User: A histidine sits just after a proline in a surface loop of pseudoazurin, a bacterial copper protein that carries electrons. That patch is the site for an antibody Fv, and I have both starting sequences.

Target: MPNRGEAGVMVFEPAFIEAAPGNTLRFIATDRGHNAQGIEGMLPEGAAAFISRPGDDFELTVTKEGIYGVKCTPHFAMGMVALIQVGAADNLDAALDVKHRGKAAGVFENLFAQVRQ

Starting Fv: VH: DVQLQESGPSLVKPSQTLSLTCSVTGDSVSRNIWSWIRKFPGNRLEYMGFVSFDGSSEYNPSLKSRISITRDTSKNQYYLDLNSVTTEDTATYYCANDGFAYWGQGTLVTVSA VL: DIVLTQSPATLSVTPGNSVSLSCRASQSIDFFVHWYQQKSHESPRLLIKYADDLNSGIPSRFSGSGSGTDFTLSINSVETEDFGMYFCQQADDMPLTFGGGTKLEIK

The predicted pose of the binder on its target:
């Protein structure tokens, strides 16, 4: 499921994504130097860290169940974040414990409210 | 063709508020992120903060109690207010866009009694 | 705050020769570094984005390399208009920070 930002708006779209193990998510860089980086502490146990280069399209194959927190590295403080739920949210408590700056904290509160248990 | 231009006083007394305007042409202030950066004597650059497309702002923690960055979308301008200045705030002040490809020409502000 | 250390502080070069400028970060910033040129009485000019991506309109004699903590700006065959200050800047974490600069001057 690709994630696209709207022109002139600093968002992942959609910002909350449900997936199954084995799904491939595509992050489409539309402009403005956006990237996708897995947030430390907000990835399922055993999931590989990832960071894409700004401006490049990026594919993420999710094999581990749990919550994946994603940020745009240069725009994290501006609230450019996403949350992927892959199956059971086994790492939800650990993911909720991660502290955020700026607008990201409020955006994640909304995204965590969408997690299904 | 994006252009930014700083304006405001070149001399401010200690304890006063330093207020600067950045006028933007060729892009809309309402749709992008806009920054203030300053350069001290001795070539040290400091990122001060930004105002975002929704009007919210984020600041360098070293300045957060004294700084305000705001905008007026009807005038296509954004602003820097720095309260309680001292001589250590003497610097050239720049406005710049997101991605830092476009900068204003800079304005020297001297803080002196 | 992430500290960027630039070296050398001053680099003297004869036009036509090639140079490399160093920027070292206090922690890994992956590839989130930008390079700027600033001449006297001018604003900074963005040269390189994200370690190695040449900004539009910048001559191809400029290039960037590195990742993690060690980054290099290279100028192949320096021209007289290239003399001035060069700064690196990290774009990994707020507050954004700049290096102390390298002055490139004629030998």
């Amino acid at each position: 499921m690709p994630n696209r930002g709207e022109a002139g708006v600093m968002v992942f779209e959609p910002a909350f994504i449900e997936a199954a193990p084995g799904n491939t998510l595509r992050f489409i860089a539309t402009d403005r130097g956006h990237n996708a980086q897995g947030i430390e502490g907000m990835l399922p146990e055993g999931a590989a860290a990832f960071i894409s280069r700004p401006g490049d399209d990026f594919e993420l194959t999710v094999t581990k169940e749990g919550i994946y927190g994603v940020k745009c590295t240069p725009h994290f403080a501006m609230g450019m974040v996403a949350l992927i739920q892959v199956g059971a949210a086994d790492n939800l408590d650990a993911a909720l414990d991660v502290k955020h700056r700026g607008k990201a904290a409020g955006v994640f509160e909304n995204l965590f409210a969408q997690v299904r248990q | 063709d994006v252009q930014l231009q700083e304006s405001g006083p070149s001399l401010v007394k200690p304890s006063q508020t330093l207020s600067l305007t950045c006028s933007v042409t060729g892009d809309s202030v309402s749709r992008n992120i806009w920054s203030w950066i300053r350069k001290f004597p001795g070539n040290r650059l400091e990122y001060m903060g930004f105002v975002s497309f929704d009007g919210s702002s984020e600041y360098n923690p070293s300045l957060k109690s004294r700084i305000s960055i705001t905008r007026d979308t009807s005038k296509n301008q954004y602003y820097l207010d720095l309260n309680s200045v001292t001589t250590e705030d003497t610097a050239t002040y720049y406005c710049a866009n997101d991605g830092f490809a476009y900068w204003g020409q800079g304005t020297l502000v001297t803080v002196s009694a | 705050d992430i500290v960027l250390t630039q070296s050398p502080a001053t680099l003297s070069v004869t036009p036509g020769n090639s140079v490399s400028l160093s920027c070292r970060a206090s922690q890994s910033i992956d590839f989130f570094v930008h390079w700027y040129q600033q001449k006297s009485h001018e604003s900074p000019r963005l040269l390189i984005k994200y370690a190695d991506d040449l900004n539009s309109g910048i001559p191809s004699r400029f290039s960037g390399s590195g990742s993690g903590t060690d980054f290099t700006l290279s100028i192949n065959s320096v021209e007289t208009e290239d003399f001035g200050m060069y700064f690196c800047q990290q774009a990994d974490d707020m507050p954004l920070t700049f290096g102390g600069g390298t002055k490139l001057e004629i030998k």

How does the Fv meet the site?

Expert: All structures and binding effects here come from computational prediction, not from experiment. HC and LC mark the antibody's heavy and light chains, each numbered sequentially, and unmarked residues are the target's.

HC D98 hydrogen-bonds to that histidine, H75. HC I33, HC F50 and HC F53 cover V9, M10 and M78, while LC F31, LC F32 and LC Y50 gather around P54. Acidic side chains pair with R53, R101 and K103. Each round is compared with the reference, the best design so far.

User: Does LC F32M, in CDR-L1, compromise binding relative to the starting design?

Expert: Yes, it is predicted to compromise it. The phenylalanine rests against I51, P54 and T73, whereas the methionine variant cannot be placed reliably. A flexible chain is probably a poor stand-in for a flat ring here.

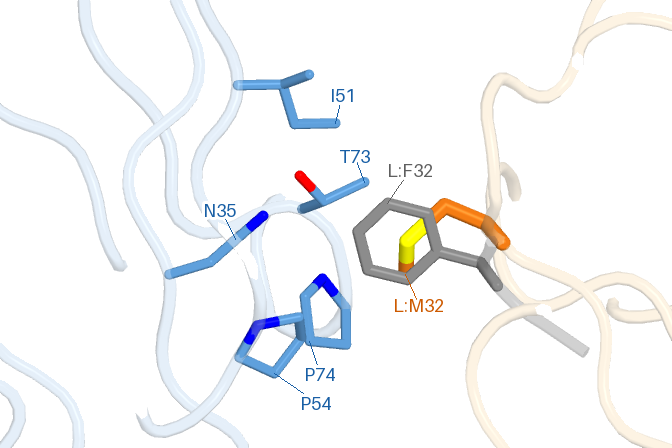
LC F32M near I51, P54 and T73, with the old side chain gray, the new one orange and target residues blue. Here and below, any dashes link polar atoms that lie close in one sampled model; the text goes by what most predictions agree on, which may be fewer bonds.

User: Is the Fv a worse binder after HC I33V, in CDR-H1?

Expert: No, it is predicted to bind better, and this becomes the reference. Valine touches M10 and M78 just as isoleucine does, so the contacts do not explain the gain. Being one carbon smaller, it may fit more comfortably.

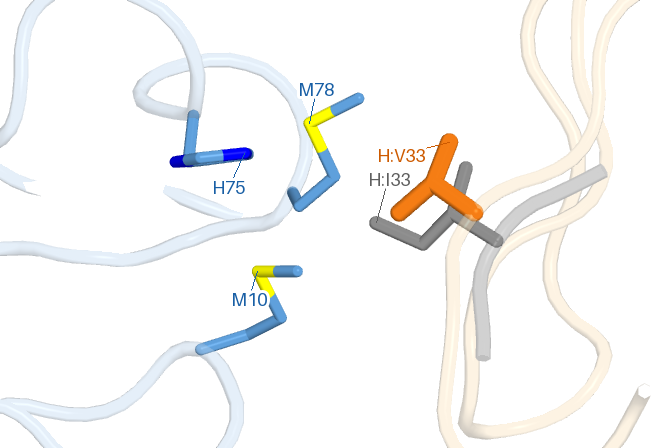
HC I33V with M10, H75 and M78.

User: True or false: HC S56E, in CDR-H2, would favor binding.

Expert: False; it is expected to disfavor binding, so serine stays. Serine only grazes K103, while glutamate lies against it without forming a salt bridge. With HC D54 and HC E58 nearby, another negative charge may cost more than it returns.

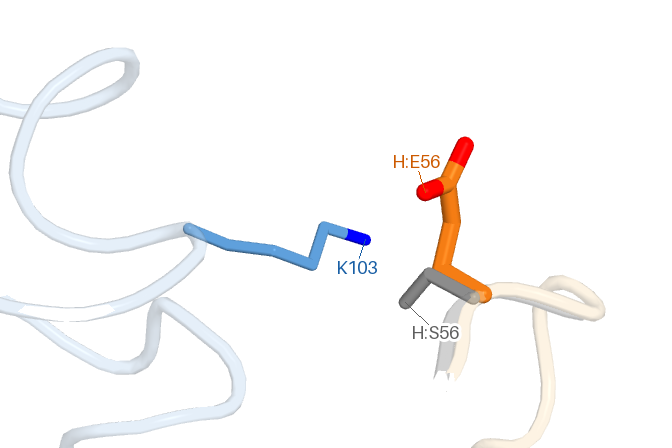
HC S56E beside K103.

User: Does LC D30N, in CDR-L1, do anything to binding at all?

Expert: Yes, it strengthens predicted binding and joins the reference. Both side chains lean on I51. A neutral amide plausibly tolerates that hydrophobic neighbor better than a carboxylate, which prefers to stay in water.

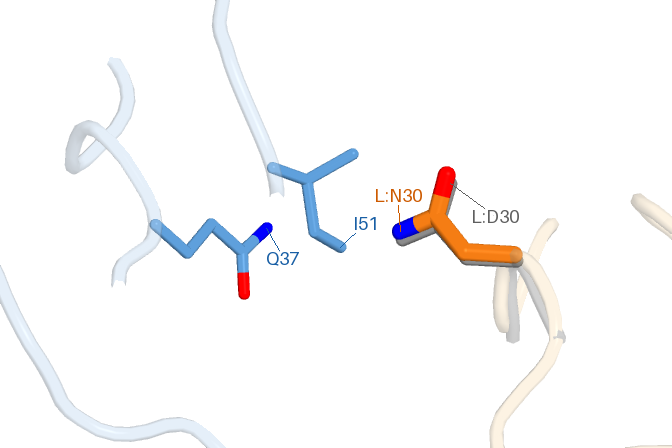
LC D30N with Q37 and I51.

User: Would you label LC V33L, also in CDR-L1, a gain, a loss or neutral?

Expert: Neutral, by prediction, so the reference keeps valine. Neither residue makes lasting contact with the target, and the Fv seems to absorb the extra carbon.

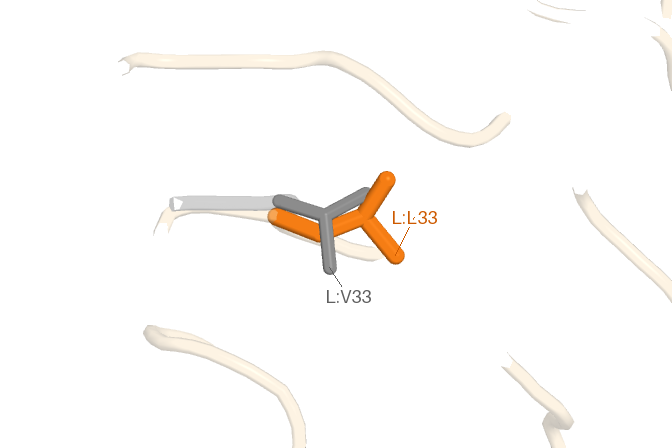
LC V33L, with no target residue close enough to show.

User: Can HC S52Q, in CDR-H2, be regarded as beneficial?

Expert: No, it is computed to be detrimental and is dropped. Glutamine presses on M78, which serine only brushes, but HC D54 loses its close packing against K103. The longer side chain may buy its contact by disturbing the loop.

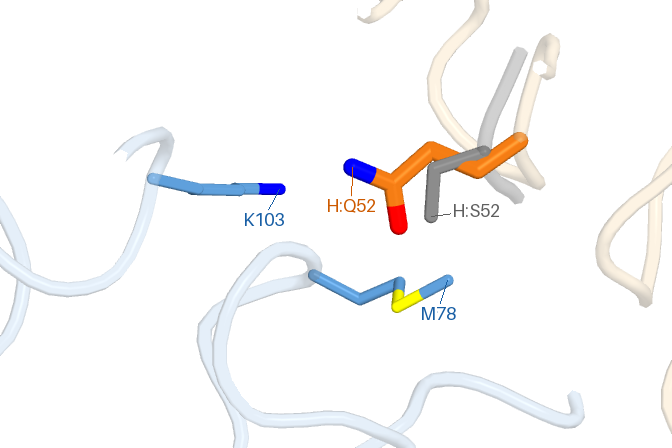
HC S52Q with M78 and K103.

User: Does LC Y50L/D53G/D92E, spanning CDR-L2 and CDR-L3, compromise binding?

Expert: Yes, severely in the prediction, and none of it is kept. In the reference, LC Y50 covers P54 and makes a backbone hydrogen bond with R53, while LC D53 and LC D92 lightly touch R53 and T73, respectively. The variant has no dependable bound arrangement. Losing the ring is a plausible cause, but the substitutions cannot be separated.

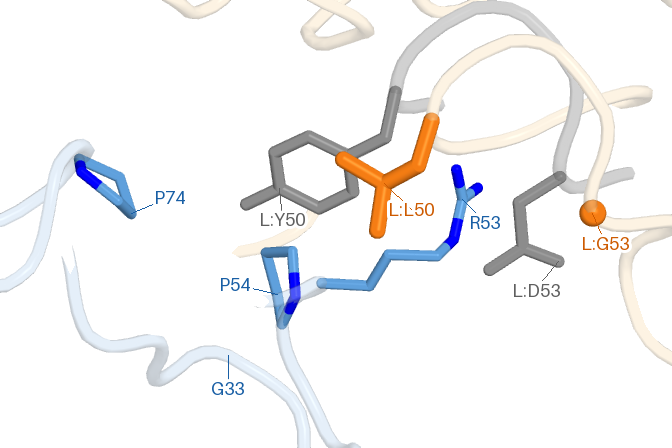
LC Y50L/D53G with G33, R53, P54 and P74.

User: Is the Fv a worse binder after HC F100L with LC D53E/D93E?

Expert: No, it is modelled to bind better, and all three enter the reference. In CDR-L2, LC D53 hardly reaches R53, but the longer glutamate lies along it and forms a salt bridge. HC position 100 in CDR-H3 and LC position 93 in CDR-L3 have no stable target contact before or after, the latter's initial pairing with R101 having already lapsed. The new bridge is the visible explanation, though it is not tested alone.

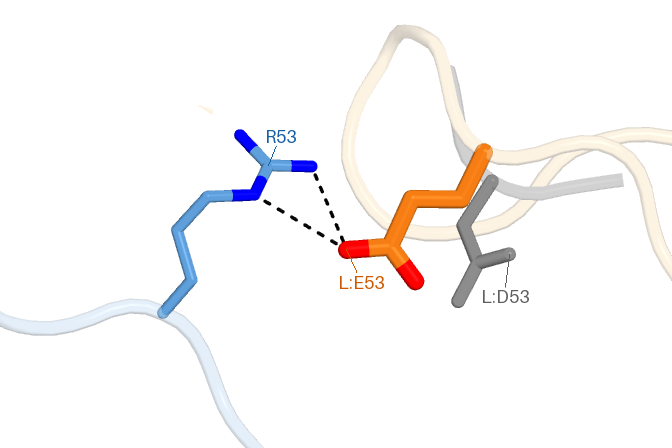
LC D53E beside R53.

User: True or false: HC V33L would favor binding.

Expert: False; it is predicted to disfavor binding, so valine remains. Either residue contacts M78. Since valine also outperforms isoleucine, the likeliest reading is that this spot has limited room.

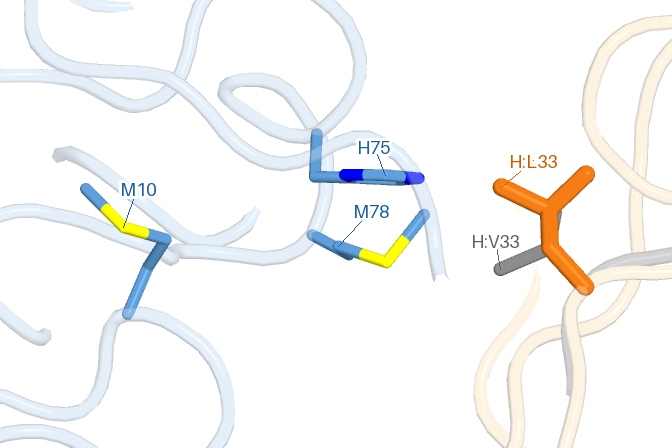
HC V33L with M10, H75 and M78.

User: Does LC A91G, in CDR-L3, do anything to binding?

Expert: Not really; the computed effect is neutral, and alanine stays. Both residues only skim P74, so the methyl group apparently contributes little.

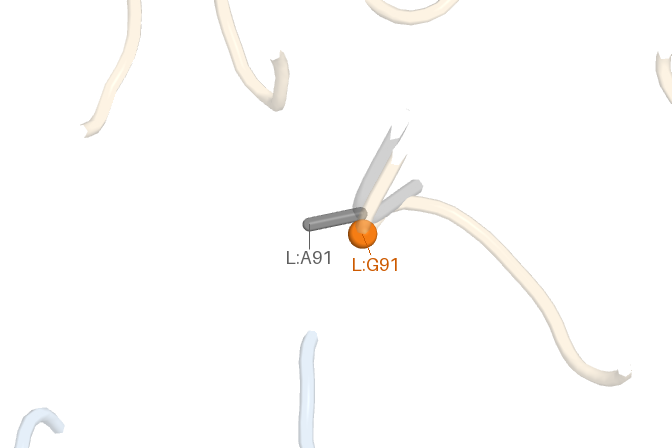
LC A91G, shown without target residues because none is near enough.

User: Is HC V33K/W34F/F53Y, across CDR-H1 and CDR-H2, a gain, a loss or neutral?

Expert: A large predicted loss, and the reference stands. Lysine keeps the M78 contact and adds a hydrogen bond to the P74 backbone. Tyrosine settles against M78, which HC F53 by now only brushes, and HC position 34 stays off the target. The added contacts do not explain the loss. A long, charged residue in a tight spot could, as could replacing a tryptophan that normally supports the domain's core.

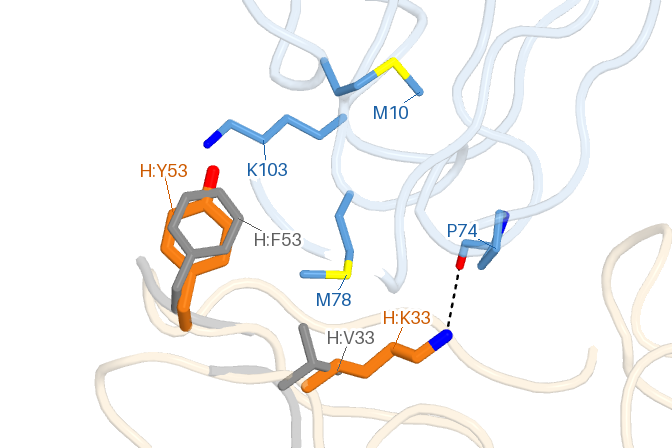
HC V33K/F53Y with M10, P74, M78 and K103.

User: Can HC F50Y/F53R with LC Y50D be regarded as beneficial?

Expert: No, it is predicted to be strongly detrimental and is discarded. In the reference, HC F50 in CDR-H2 lies against A77 and M78, HC F53 grazes M78, and LC Y50 engages R53 and P54. No trustworthy complex emerges for the variant. Greater polarity against hydrophobic surfaces may be responsible, but no single substitution can be blamed.

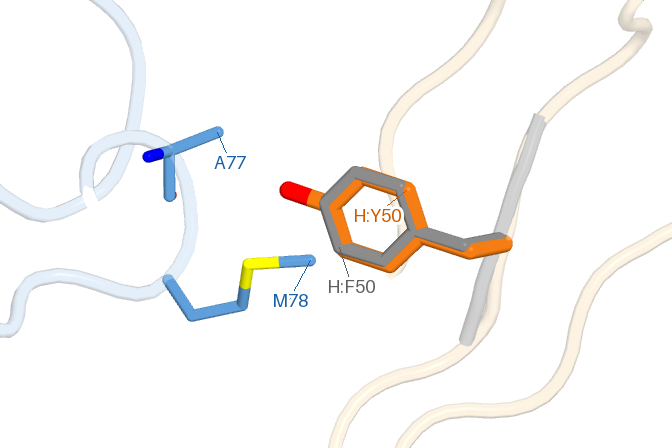
HC F50Y with A77 and M78, the variant overlaid on the earlier design's pose.

User: Does HC E58Q, in CDR-H2, compromise binding?

Expert: No, it is expected to match the reference, which keeps glutamate. The salt bridge to R101 goes, as does the backbone hydrogen bond between LC M94 and R101. In exchange, glutamine rests on A77 and hydrogen-bonds to its backbone, and LC F32 gains contact with P74. These changes appear to cancel.

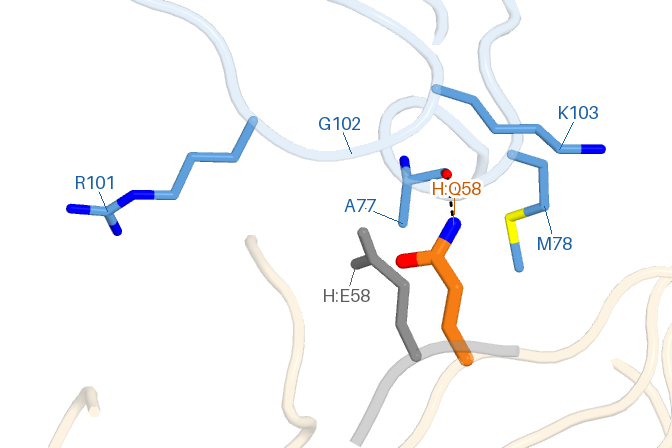
HC E58Q with A77, M78 and R101.

User: Is the Fv a worse binder after LC F32Y?

Expert: Yes, it is predicted to bind far worse, so phenylalanine stays. The ring's contacts with I51, P54 and T73 give way to an uncertain placement of the Fv. The added hydroxyl may lack room or a partner. Together with the methionine result, this suggests a close fit to phenylalanine's shape.

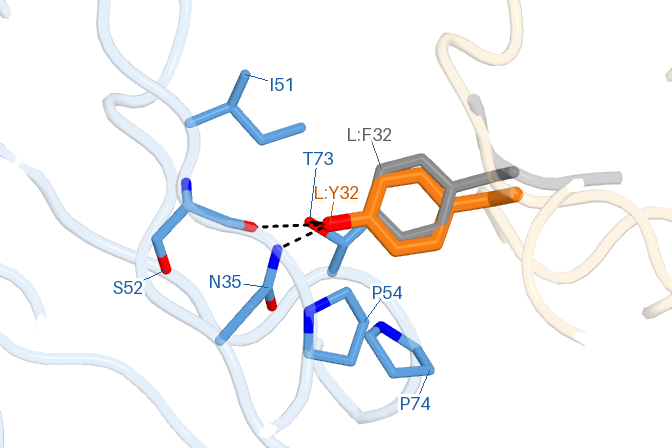
LC F32Y with I51, P54, T73 and P74.

User: True or false: HC F53Y with LC D92T/M94Q would favor binding.

Expert: False; predicted binding is about the same, and the reference is unchanged. Tyrosine reaches V9 and M10 where phenylalanine skims M78. In CDR-L3, threonine grazes T73 as aspartate does, and glutamine keeps methionine's contact with A77 but loses the backbone hydrogen bond with R101. The changes may offset one another, or each may matter little.

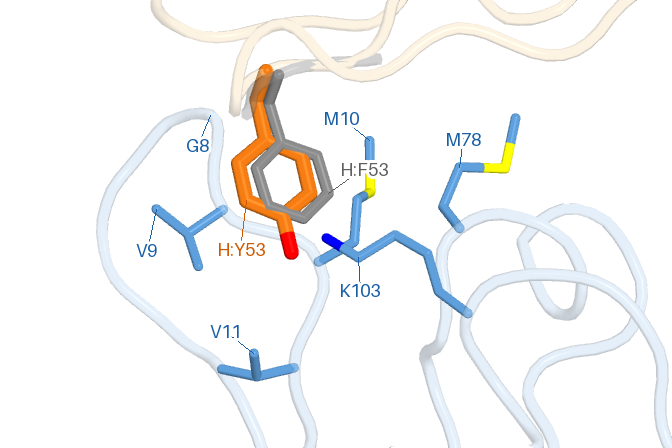
HC F53Y with V9, M10 and M78.

User: Does HC F53L/S56F with LC D52V do anything to binding?

Expert: Not really; it is modelled as neutral and is not carried forward. Leucine trades a slight M78 contact for G8, V9 and M10, and phenylalanine covers G102 and K103, going beyond serine's light touch. In CDR-L2, valine gives up the salt bridge to R53 and only brushes it. The new packing may compensate for the lost charge pair.

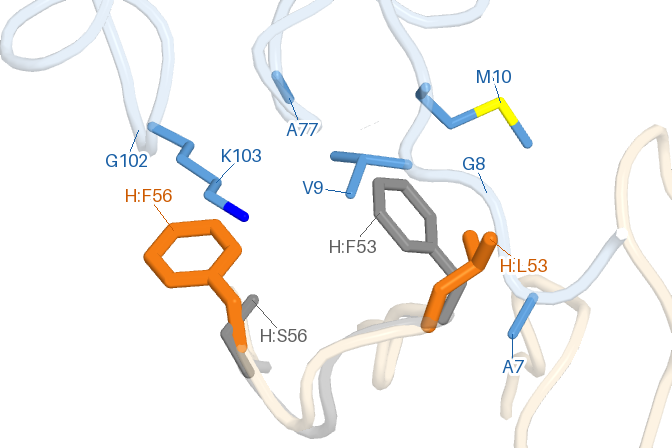
HC F53L/S56F with G8, V9, M10, G102 and K103.

User: Is LC F31H, in CDR-L1, a gain, a loss or neutral?

Expert: A large loss in the prediction, so it is rejected. Phenylalanine spreads across I51, R53 and P54, while the histidine variant yields no credible pose. A smaller, more polar ring probably covers this surface poorly.

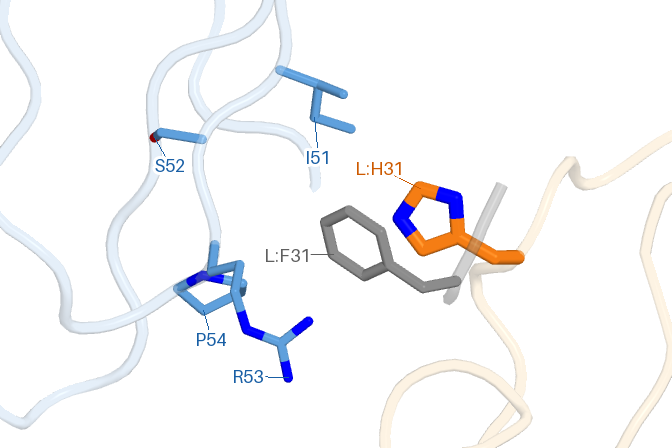
LC F31H with I51, S52, R53 and P54.

User: Can HC F53Y on its own be regarded as beneficial?

Expert: No, it is computed to be inconsequential, and phenylalanine stays. Tyrosine exchanges a glancing M78 contact for G8, V9 and M10 with no evident benefit. This suggests that the large loss with HC V33K/W34F/F53Y owes more to the other two substitutions.

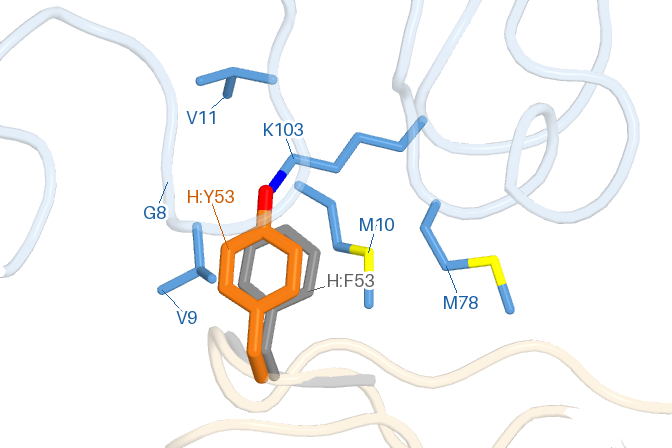
HC F53Y with G8, V9, M10 and M78.

User: Which design comes out best overall?

Expert: The one carrying HC I33V/F100L and LC D30N/D53E/D93E. It is predicted to bind far better than the start, although confidence in its interface is only moderate.

Final Fv: VH: DVQLQESGPSLVKPSQTLSLTCSVTGDSVSRNVWSWIRKFPGNRLEYMGFVSFDGSSEYNPSLKSRISITRDTSKNQYYLDLNSVTTEDTATYYCANDGLAYWGQGTLVTVSA VL: DIVLTQSPATLSVTPGNSVSLSCRASQSINFFVHWYQQKSHESPRLLIKYADELNSGIPSRFSGSGSGTDFTLSINSVETEDFGMYFCQQADEMPLTFGGGTKLEIK

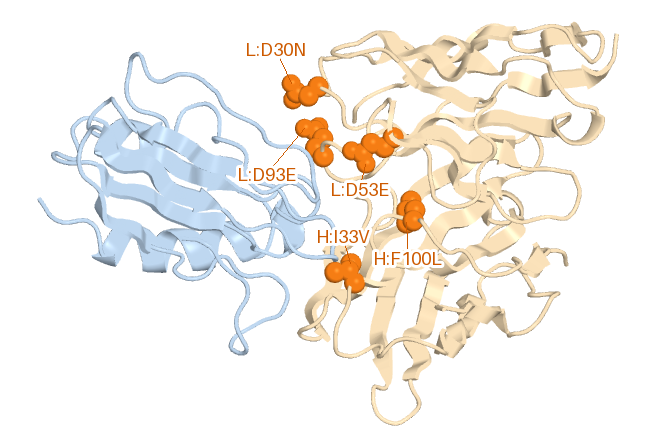
The whole final complex, with the target pale blue, the binder pale orange and side chains that differ from the start as orange spheres.

User: What does this target want from a binder?

Expert: The predictions favor aromatic rings around P54. LC F31 and LC F32 both do best as phenylalanine, and even tyrosine at LC position 32 or histidine at LC position 31 is costly. LC Y50 looks worth keeping, though it is only replaced in combinations. Beside them, the predictions prefer neutral LC N30 against I51, and the best design has LC D52 and the longer LC E53 pairing with R53.

At M78, they favor compact, hydrophobic HC V33 and small HC S52. HC F50 adds cover there, HC D98 bonds to H75 and HC D54 pairs with K103, though none of these is varied alone. HC positions 53 and 58 and LC positions 33 and 91 tolerate conservative changes.

The things to avoid are altering the CDR-L1 rings, crowding M78 from HC positions 33 or 52, and adding glutamate at HC position 56. Extra contact alone is no assurance of better predicted binding.